The target is a Rap1a/Tai family immunity protein from Pseudomonas.

Target sequence: MKAGIAAVVALVTSLGGANALADGNELLKQCQAMITFIDSDGKEGGGYGPGYCMGVLSGVTSLRGITNPTFPREYQTCLPTPAPPNIQAARIAVKFMKAYPEKLNLDDGLLVLMALQKAFPCKK

Starting minibinder: MTREERKKLAAKEISRLIDAFGNGREDYLEGLKQALKLAFADSDELQEIEVTTKSGKVLTFKFNPNQ

Predicted structure:
Amino acid sequence: MKAGIAAVVALVTSLGGANALADGNELLKQCQAMITFIDSDGKEGGGYGPGYCMGVLSGVTSLRGITNPTFPREYQTCLPTPAPPNIQAARIAVKFMKAYPEKLNLDDGLLVLMALQKAFPCKK
Amino acid sequence: MTREERKKLAAKEISRLIDAFGNGREDYLEGLKQALKLAFADSDELQEIEVTTKSGKVLTFKFNPNQ
Repeated sequence: MKAGIAAVVALVTSLGGANALADGNELLKQCQAMITFIDSDGKEGGGYGPGYCMGVLSGVTSLRGITNPTFPREYQTCLPTPAPPNIQAARIAVKFMKAYPEKLNLDDGLLVLMALQKAFPCKK
Repeated sequence: MTREERKKLAAKEISRLIDAFGNGREDYLEGLKQALKLAFADSDELQEIEVTTKSGKVLTFKFNPNQ
């Protein structure tokens, strides 16, 4: 029964954004690195990008209970059952970002939301 | 859902993800922060979200001063 005590002993991690460009240009590169890493069984494409891409994808996916009520219907995502694994979400995001280079200056999380909505829209 | 309920839900979901994948991974945590920024994009008042993992580690995602 130490979880509650440990919660009181705070380990504060400063997570301020170090990069000024959290946009689709960077995310495309990072998600391509994730796909390459997984497809090569860890032999290529490692480094920082795979973890970052995975974090954005899993975070946006898991927080749809908040974003779906907050955003208009055209941004609402209704995932299938079973839910797509992170590698599938990465392929969807990369396809979207490659198809819409004119959108790459937008926020990376927003682009993931748009990509998922396009792939898995909520029906009326 | 109230703002407090949204923060609690977000903290719960992010804690679950950190326990599964991201404990100690700085790159993953930065990605999660972007998802949190999006989830609360309708509010200028979001200052921080505190997340407690199963191991009892407390992580604070800060969104001030410029965001």

All structures here are predicted, and every effect on binding is a judgement computed from how a model scores the interface, not a measurement.

The first mutant combines E13->S, L29->F, Q34->I and F61->R, and scores level with the starting design, which remains the incumbent. On the binder's second helix, I34 gives up glutamine's hydrogen bond to target D108 but adds nonpolar contact with target V56, perhaps an even trade. The other edited positions make little or no contact.

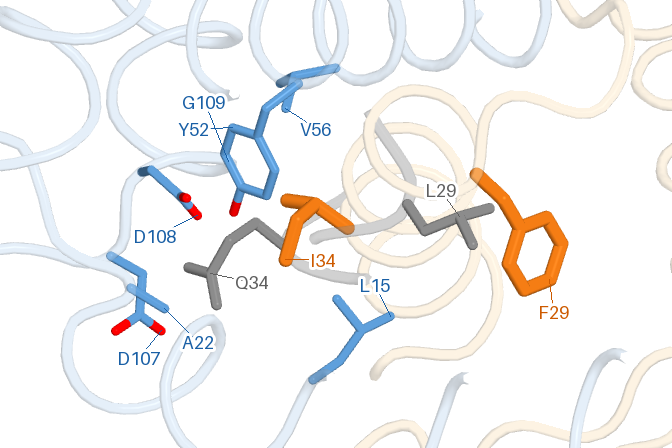
Q34->I and L29->F with target Y52, V56 and D108; in close-ups, old side chains are gray, new ones orange and target residues blue. Each close-up shows one of several predicted models, with close polar atoms joined by dashes; only those that persist from model to model count as bonds in the text.

With I14->L and L32->F, the mutant scores far below the incumbent. L32 lay against target G55; the larger phenylalanine also reaches target S58, G59 and L63, and the binder shifts. On its first helix, position 14 leaves target L63, while R16 and L17 lose target S62. The ring may be prying the helices apart.

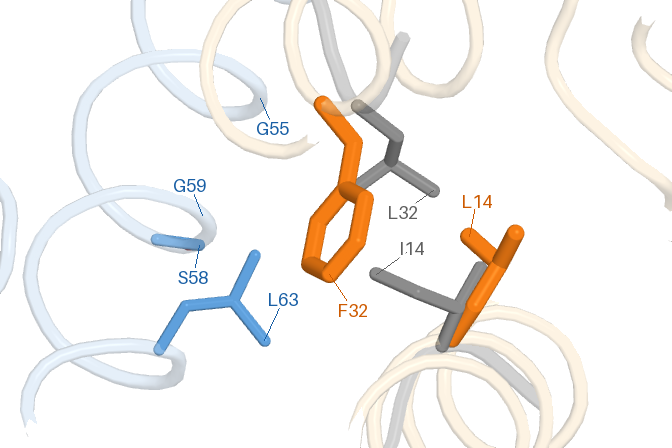
L32->F and I14->L with target G55, S58, G59 and L63.

D27->N and K33->I leave the score essentially unchanged. N27 keeps aspartate's contacts with target Y48 and G51 and adds a hydrogen bond to the Y48 backbone, while I33 stays clear. The binder moves, however, and its Q34 stops bonding to target D108, so gains and losses may cancel.

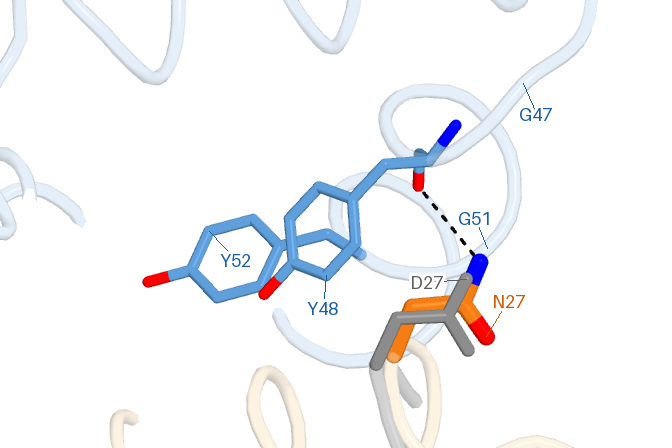
D27->N with target Y48, G51 and Y52.

The mutant carrying R6->D, R16->Y, E30->K and L32->E is inferior by the score. D6 and K30 pick up contact with target I66 and Y48, respectively, but Y16 loses arginine's hydrogen bond to target S62. E32 bonds to target S58, yet puts a charge against target G55, where shedding water is probably costly.

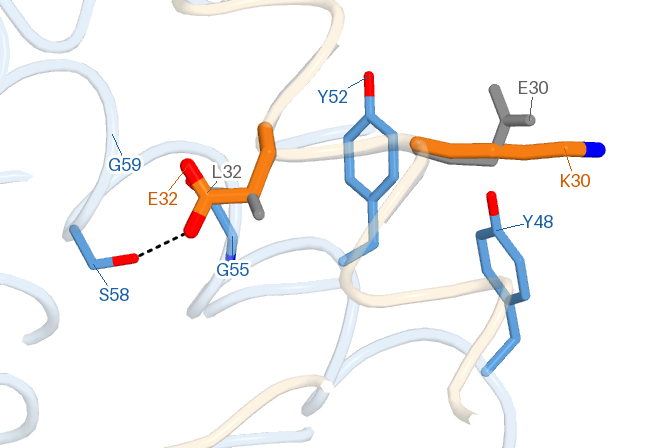
L32->E and E30->K with target Y48, Y52, G55 and S58.

Together, R3->L, R6->K, A20->S and G24->N score above the incumbent, and this mutant replaces it. Where R6 only grazed the target, K6 rests on target I66 and hydrogen-bonds to target T70, a natural use of lysine's nonpolar stem and charged tip. The other new residues make no lasting contact, so lysine is the likeliest contributor, though it is not tested alone.

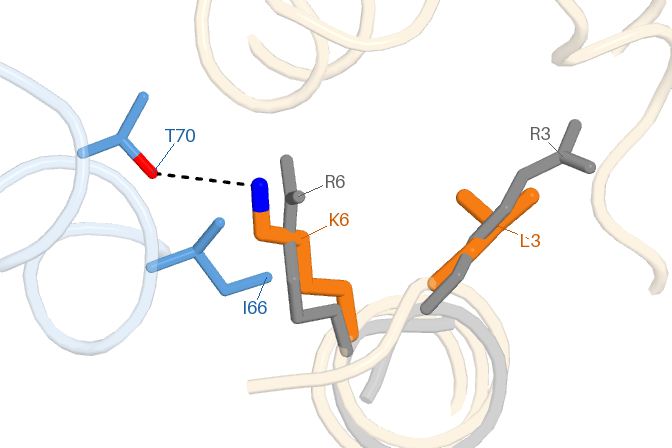
R6->K and R3->L with target I66 and T70.

A mutant with F21->M, Y28->M, A39->Q and F40->M falls far below the new incumbent. The model cannot place it reliably. Previously, binder F21 and Y28 covered target M54, Y28 bonded to target S58, and A39 and F40 met target I66. Losing the aromatic rings and putting a polar group at 39 could each weaken this largely hydrophobic face.

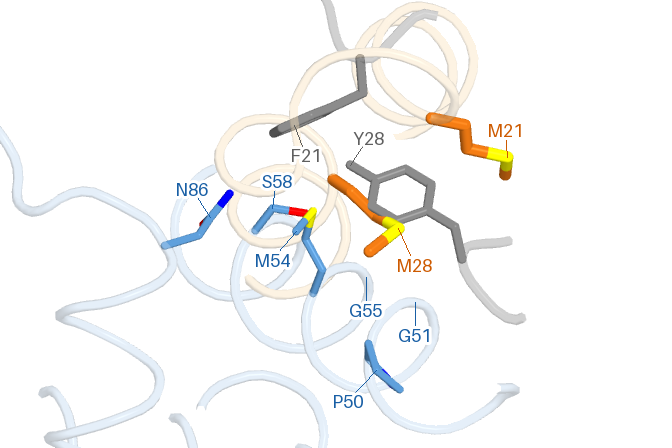
Y28->M and F21->M, laid onto the earlier pose, with target M54, G55 and S58.

K6->P, E13->D, I14->M and A35->D give a far inferior score. No dependable binding arrangement emerges. Binder A35 had fitted against target G59 and V60, where aspartate would probably bury an unpaired charge. Proline may also disturb the first helix, besides removing lysine's contacts.

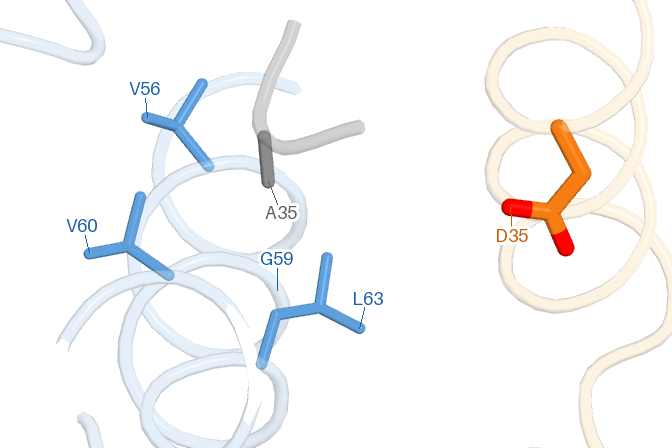
A35->D, laid onto the earlier pose, with target V56, G59, V60 and L63.

The score barely responds to F21->L, R25->N, Q34->E and L38->I. Binder position 21 loses target M54, position 25 loses its bond to the target G47 backbone, and E34 brings negative charge near target D107 and D108. I38 loses target L113 but retains F71, G109 and L110. These peripheral contacts seem to have some slack.

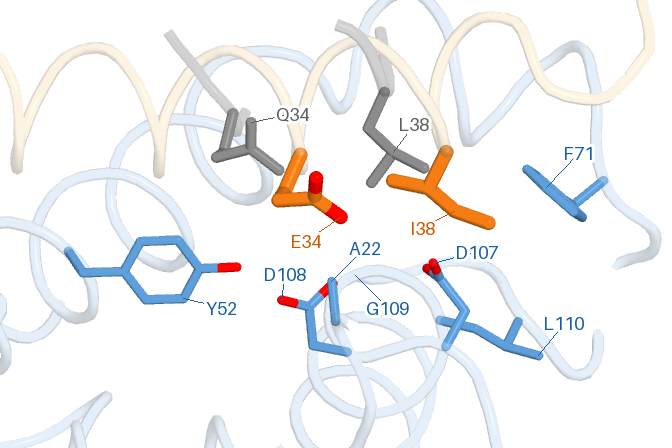
L38->I and Q34->E with target F71, D107, D108, G109 and L110.

The pair D27->E and A35->R scores far below the incumbent. The complex is too uncertain to yield contacts. E27 merely lengthens an acid that lay by target Y48, whereas R35 forces a long, charged chain into alanine's space against target G59 and V60, making it the stronger suspect.

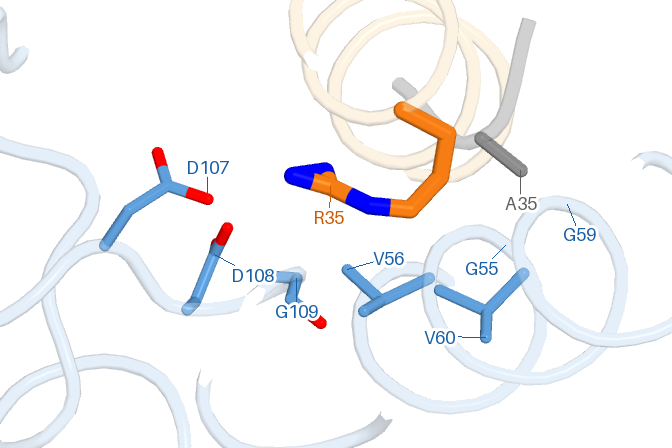
A35->R with target G55, V56, G59 and V60.

For M1->L, F21->I, Y28->E and D42->H, the score is far inferior. E28 touches only target G51, giving up tyrosine's cover of target M54 and G55 and its bond to S58. I21 also leaves target M54, and H42's added contact with target F71 does not compensate. Since an earlier mutant tolerated losing F21, the missing tyrosine probably matters more.

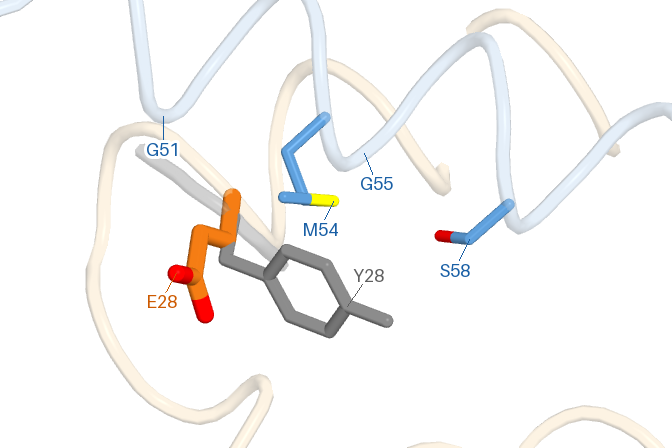
Y28->E with target G51, M54, G55 and S58.

S15->K, G22->E, E30->H and N64->Y produce a mutant that scores about the same as the incumbent. H30 keeps glutamate's contact with target Y52 and adds a hydrogen bond to target Y48, while the other edits lie off the interface. Contacts lost by binder E13, F21 and F40 may offset that bond.

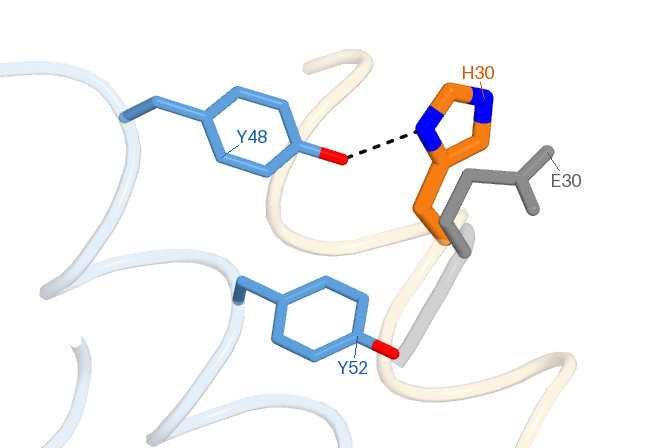
E30->H with target Y48 and Y52.

Combining K6->R with A41->G puts the score below the incumbent's. Arginine still lies on target I66 but lacks lysine's bond to target T70, which binder D42 also leaves. G41 loses alanine's contact with target V8 and may loosen the loop after the second helix.

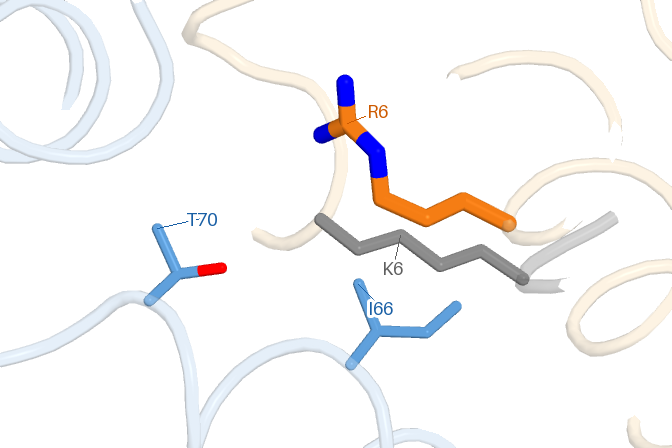
K6->R with target I66 and T70.

The mutant with K6->R and A35->G is inferior by the score. R6 only brushes target I66 and T70, and G35, lacking alanine's methyl group, scarcely reaches target G59 and V60. Binder Y28 also loses its bond to target S58. Position 35 may be too small as glycine, although the shared arginine edit clouds that inference.

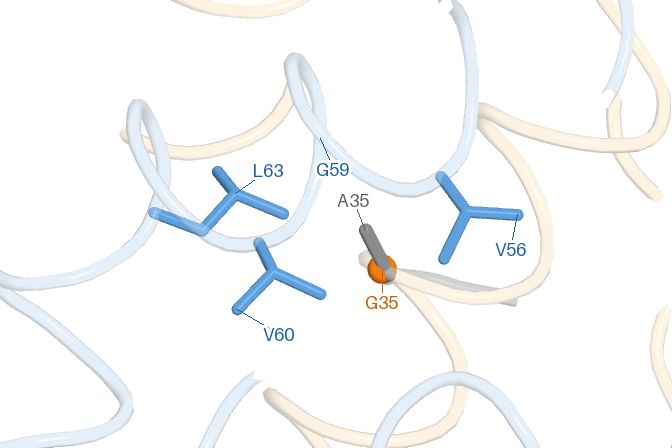
A35->G with target V56, G59, V60 and L63.

K6->I and D44->W also score below the incumbent. Isoleucine preserves contact with target I66, but its side chain cannot hydrogen-bond to target T70, and W44 finds no steady partner. Binder A39, F40 and D42 lose their hold on the same target patch, suggesting that nonpolar contact at position 6 is not enough to secure this end.

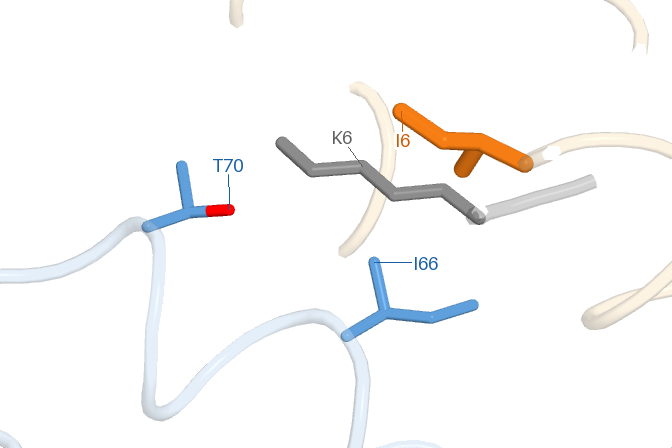
K6->I with target I66 and T70.

With L9->P and Y28->R, the mutant is far inferior by the score. Its position on the target is unresolved. Proline replaces a leucine that met target I66 and probably distorts the first helix, while arginine seems a poor substitute for the flat ring lying over target M54 and G55.

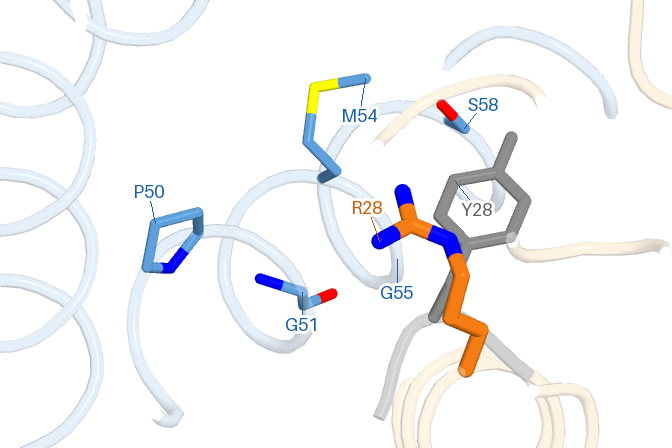
Y28->R with target M54, G55 and S58.

The mutant bearing Q34->D and Q47->V scores above the incumbent and takes its place. Glutamine at 34 bonded to target D108; the shorter aspartate bonds to target Y52 instead, whose hydroxyl is a good donor for a carboxylate. That may outweigh the expected repulsion from nearby D108. V47, on a binder strand, makes no steady contact, but an indirect contribution cannot be excluded.

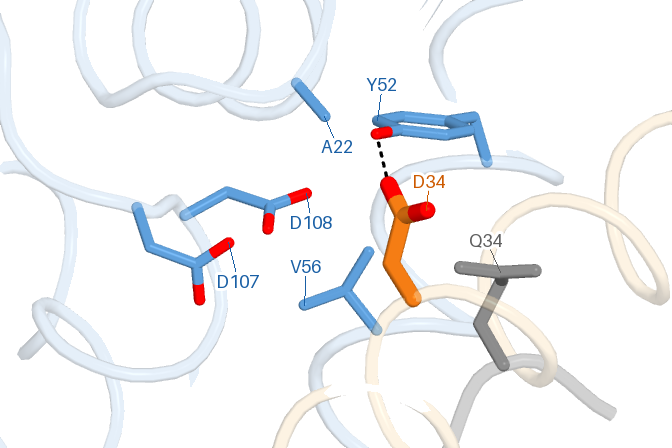
Q34->D with target Y52, D107 and D108.

L32->Q and A39->W drop the score far below this incumbent's. Q32 still meets target G55, now with a polar side chain. W39 trades alanine's fit against target L63 and I66 for contact with T67, while binder K6 and L38 lose target I66 and F71, respectively. Tryptophan is plausibly too bulky here.

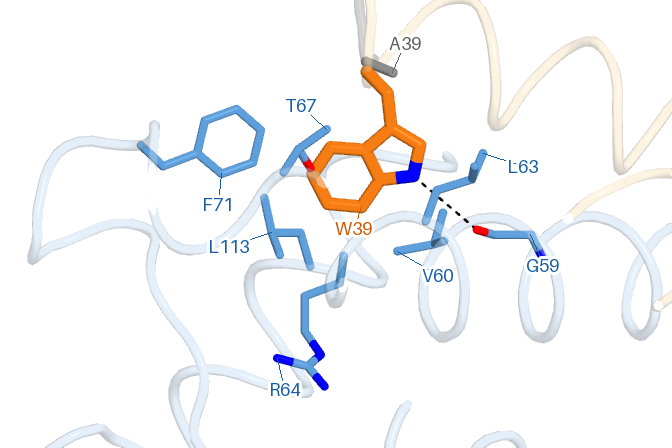
A39->W with target L63, T67 and F71.

The score holds roughly steady under E30->F, D34->A, K37->R and L38->A. F30 stays on target Y52, but A34 loses the hydrogen bond to it, and A38 keeps only target G109 and L110. The binder shifts, and R37 forms a salt bridge with target D107 that may repay those losses.

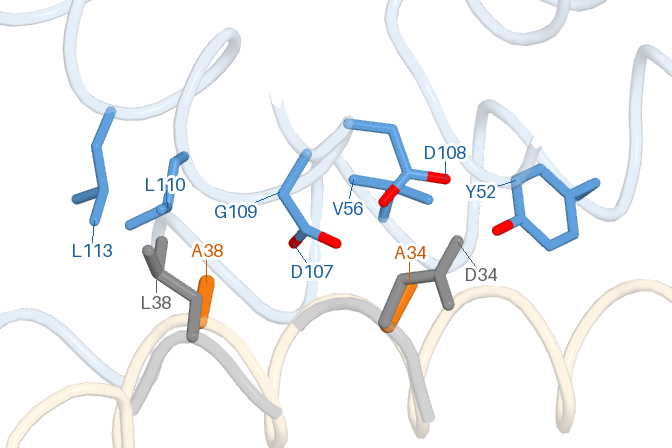
L38->A and D34->A with target Y52, D108, G109 and L110.

A mutant made with L17->Y, K33->E, A35->E and L38->F scores far below the incumbent. The model settles on no trustworthy complex. E35 again directs a charge at target G59 and V60. Larger rings could also crowd target S58 and S62 at position 17, or target F71 and L110 at 38, so no single cause can be assigned.

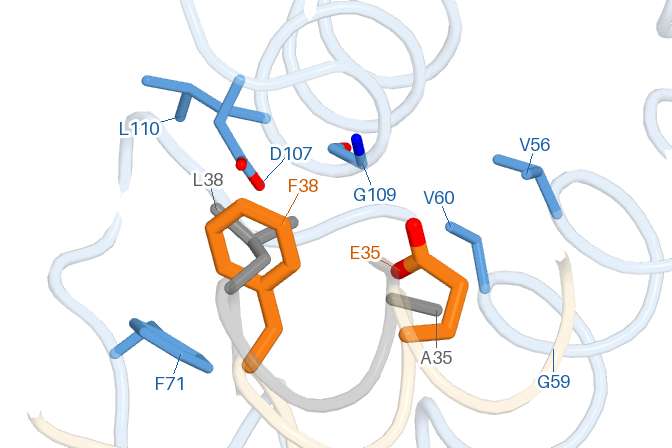
L38->F and A35->E with target G59, V60, F71 and L110.

The best design overall carries R3->L, R6->K, A20->S, G24->N, Q34->D and Q47->V. It scores far above the start, with a confidently predicted interface.

Final sequence: MTLEEKKKLAAKEISRLIDSFGNNREDYLEGLKDALKLAFADSDELVEIEVTTKSGKVLTFKFNPNQ

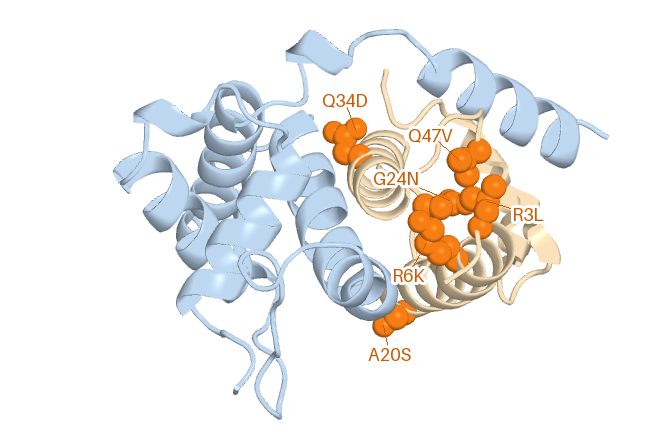
The final complex, with the target pale blue, the binder pale orange and side chains that differ from the start as orange spheres.

The predictions favor a binder whose two helices fit closely against the target helix bearing G55, G59 and L63. These glycines let the binder come near, apparently leaving little room for error. Binder position 35 is best kept as alanine against target G59 and V60, position 39 as alanine against target L63 and I66, and position 32 as leucine over target G55. Tyrosine suits position 28, covering target M54 and bonding to S58. Aliphatic binder residues L9, I14, L17 and L36 complete the nonpolar face, with R16 bonding to target S62.

At the edges, the predictions favor lysine at binder position 6 beside target I66, although its bond to T70 is absent from the final model, and aspartate at 34 beside target Y52. Positions 21, 30 and 38 appear more forgiving. The changes to avoid, all inferred from mutants with several edits, are charge or bulk at 35, polar or large residues at 32 and 39, loss of the ring at 28, and proline in the first helix.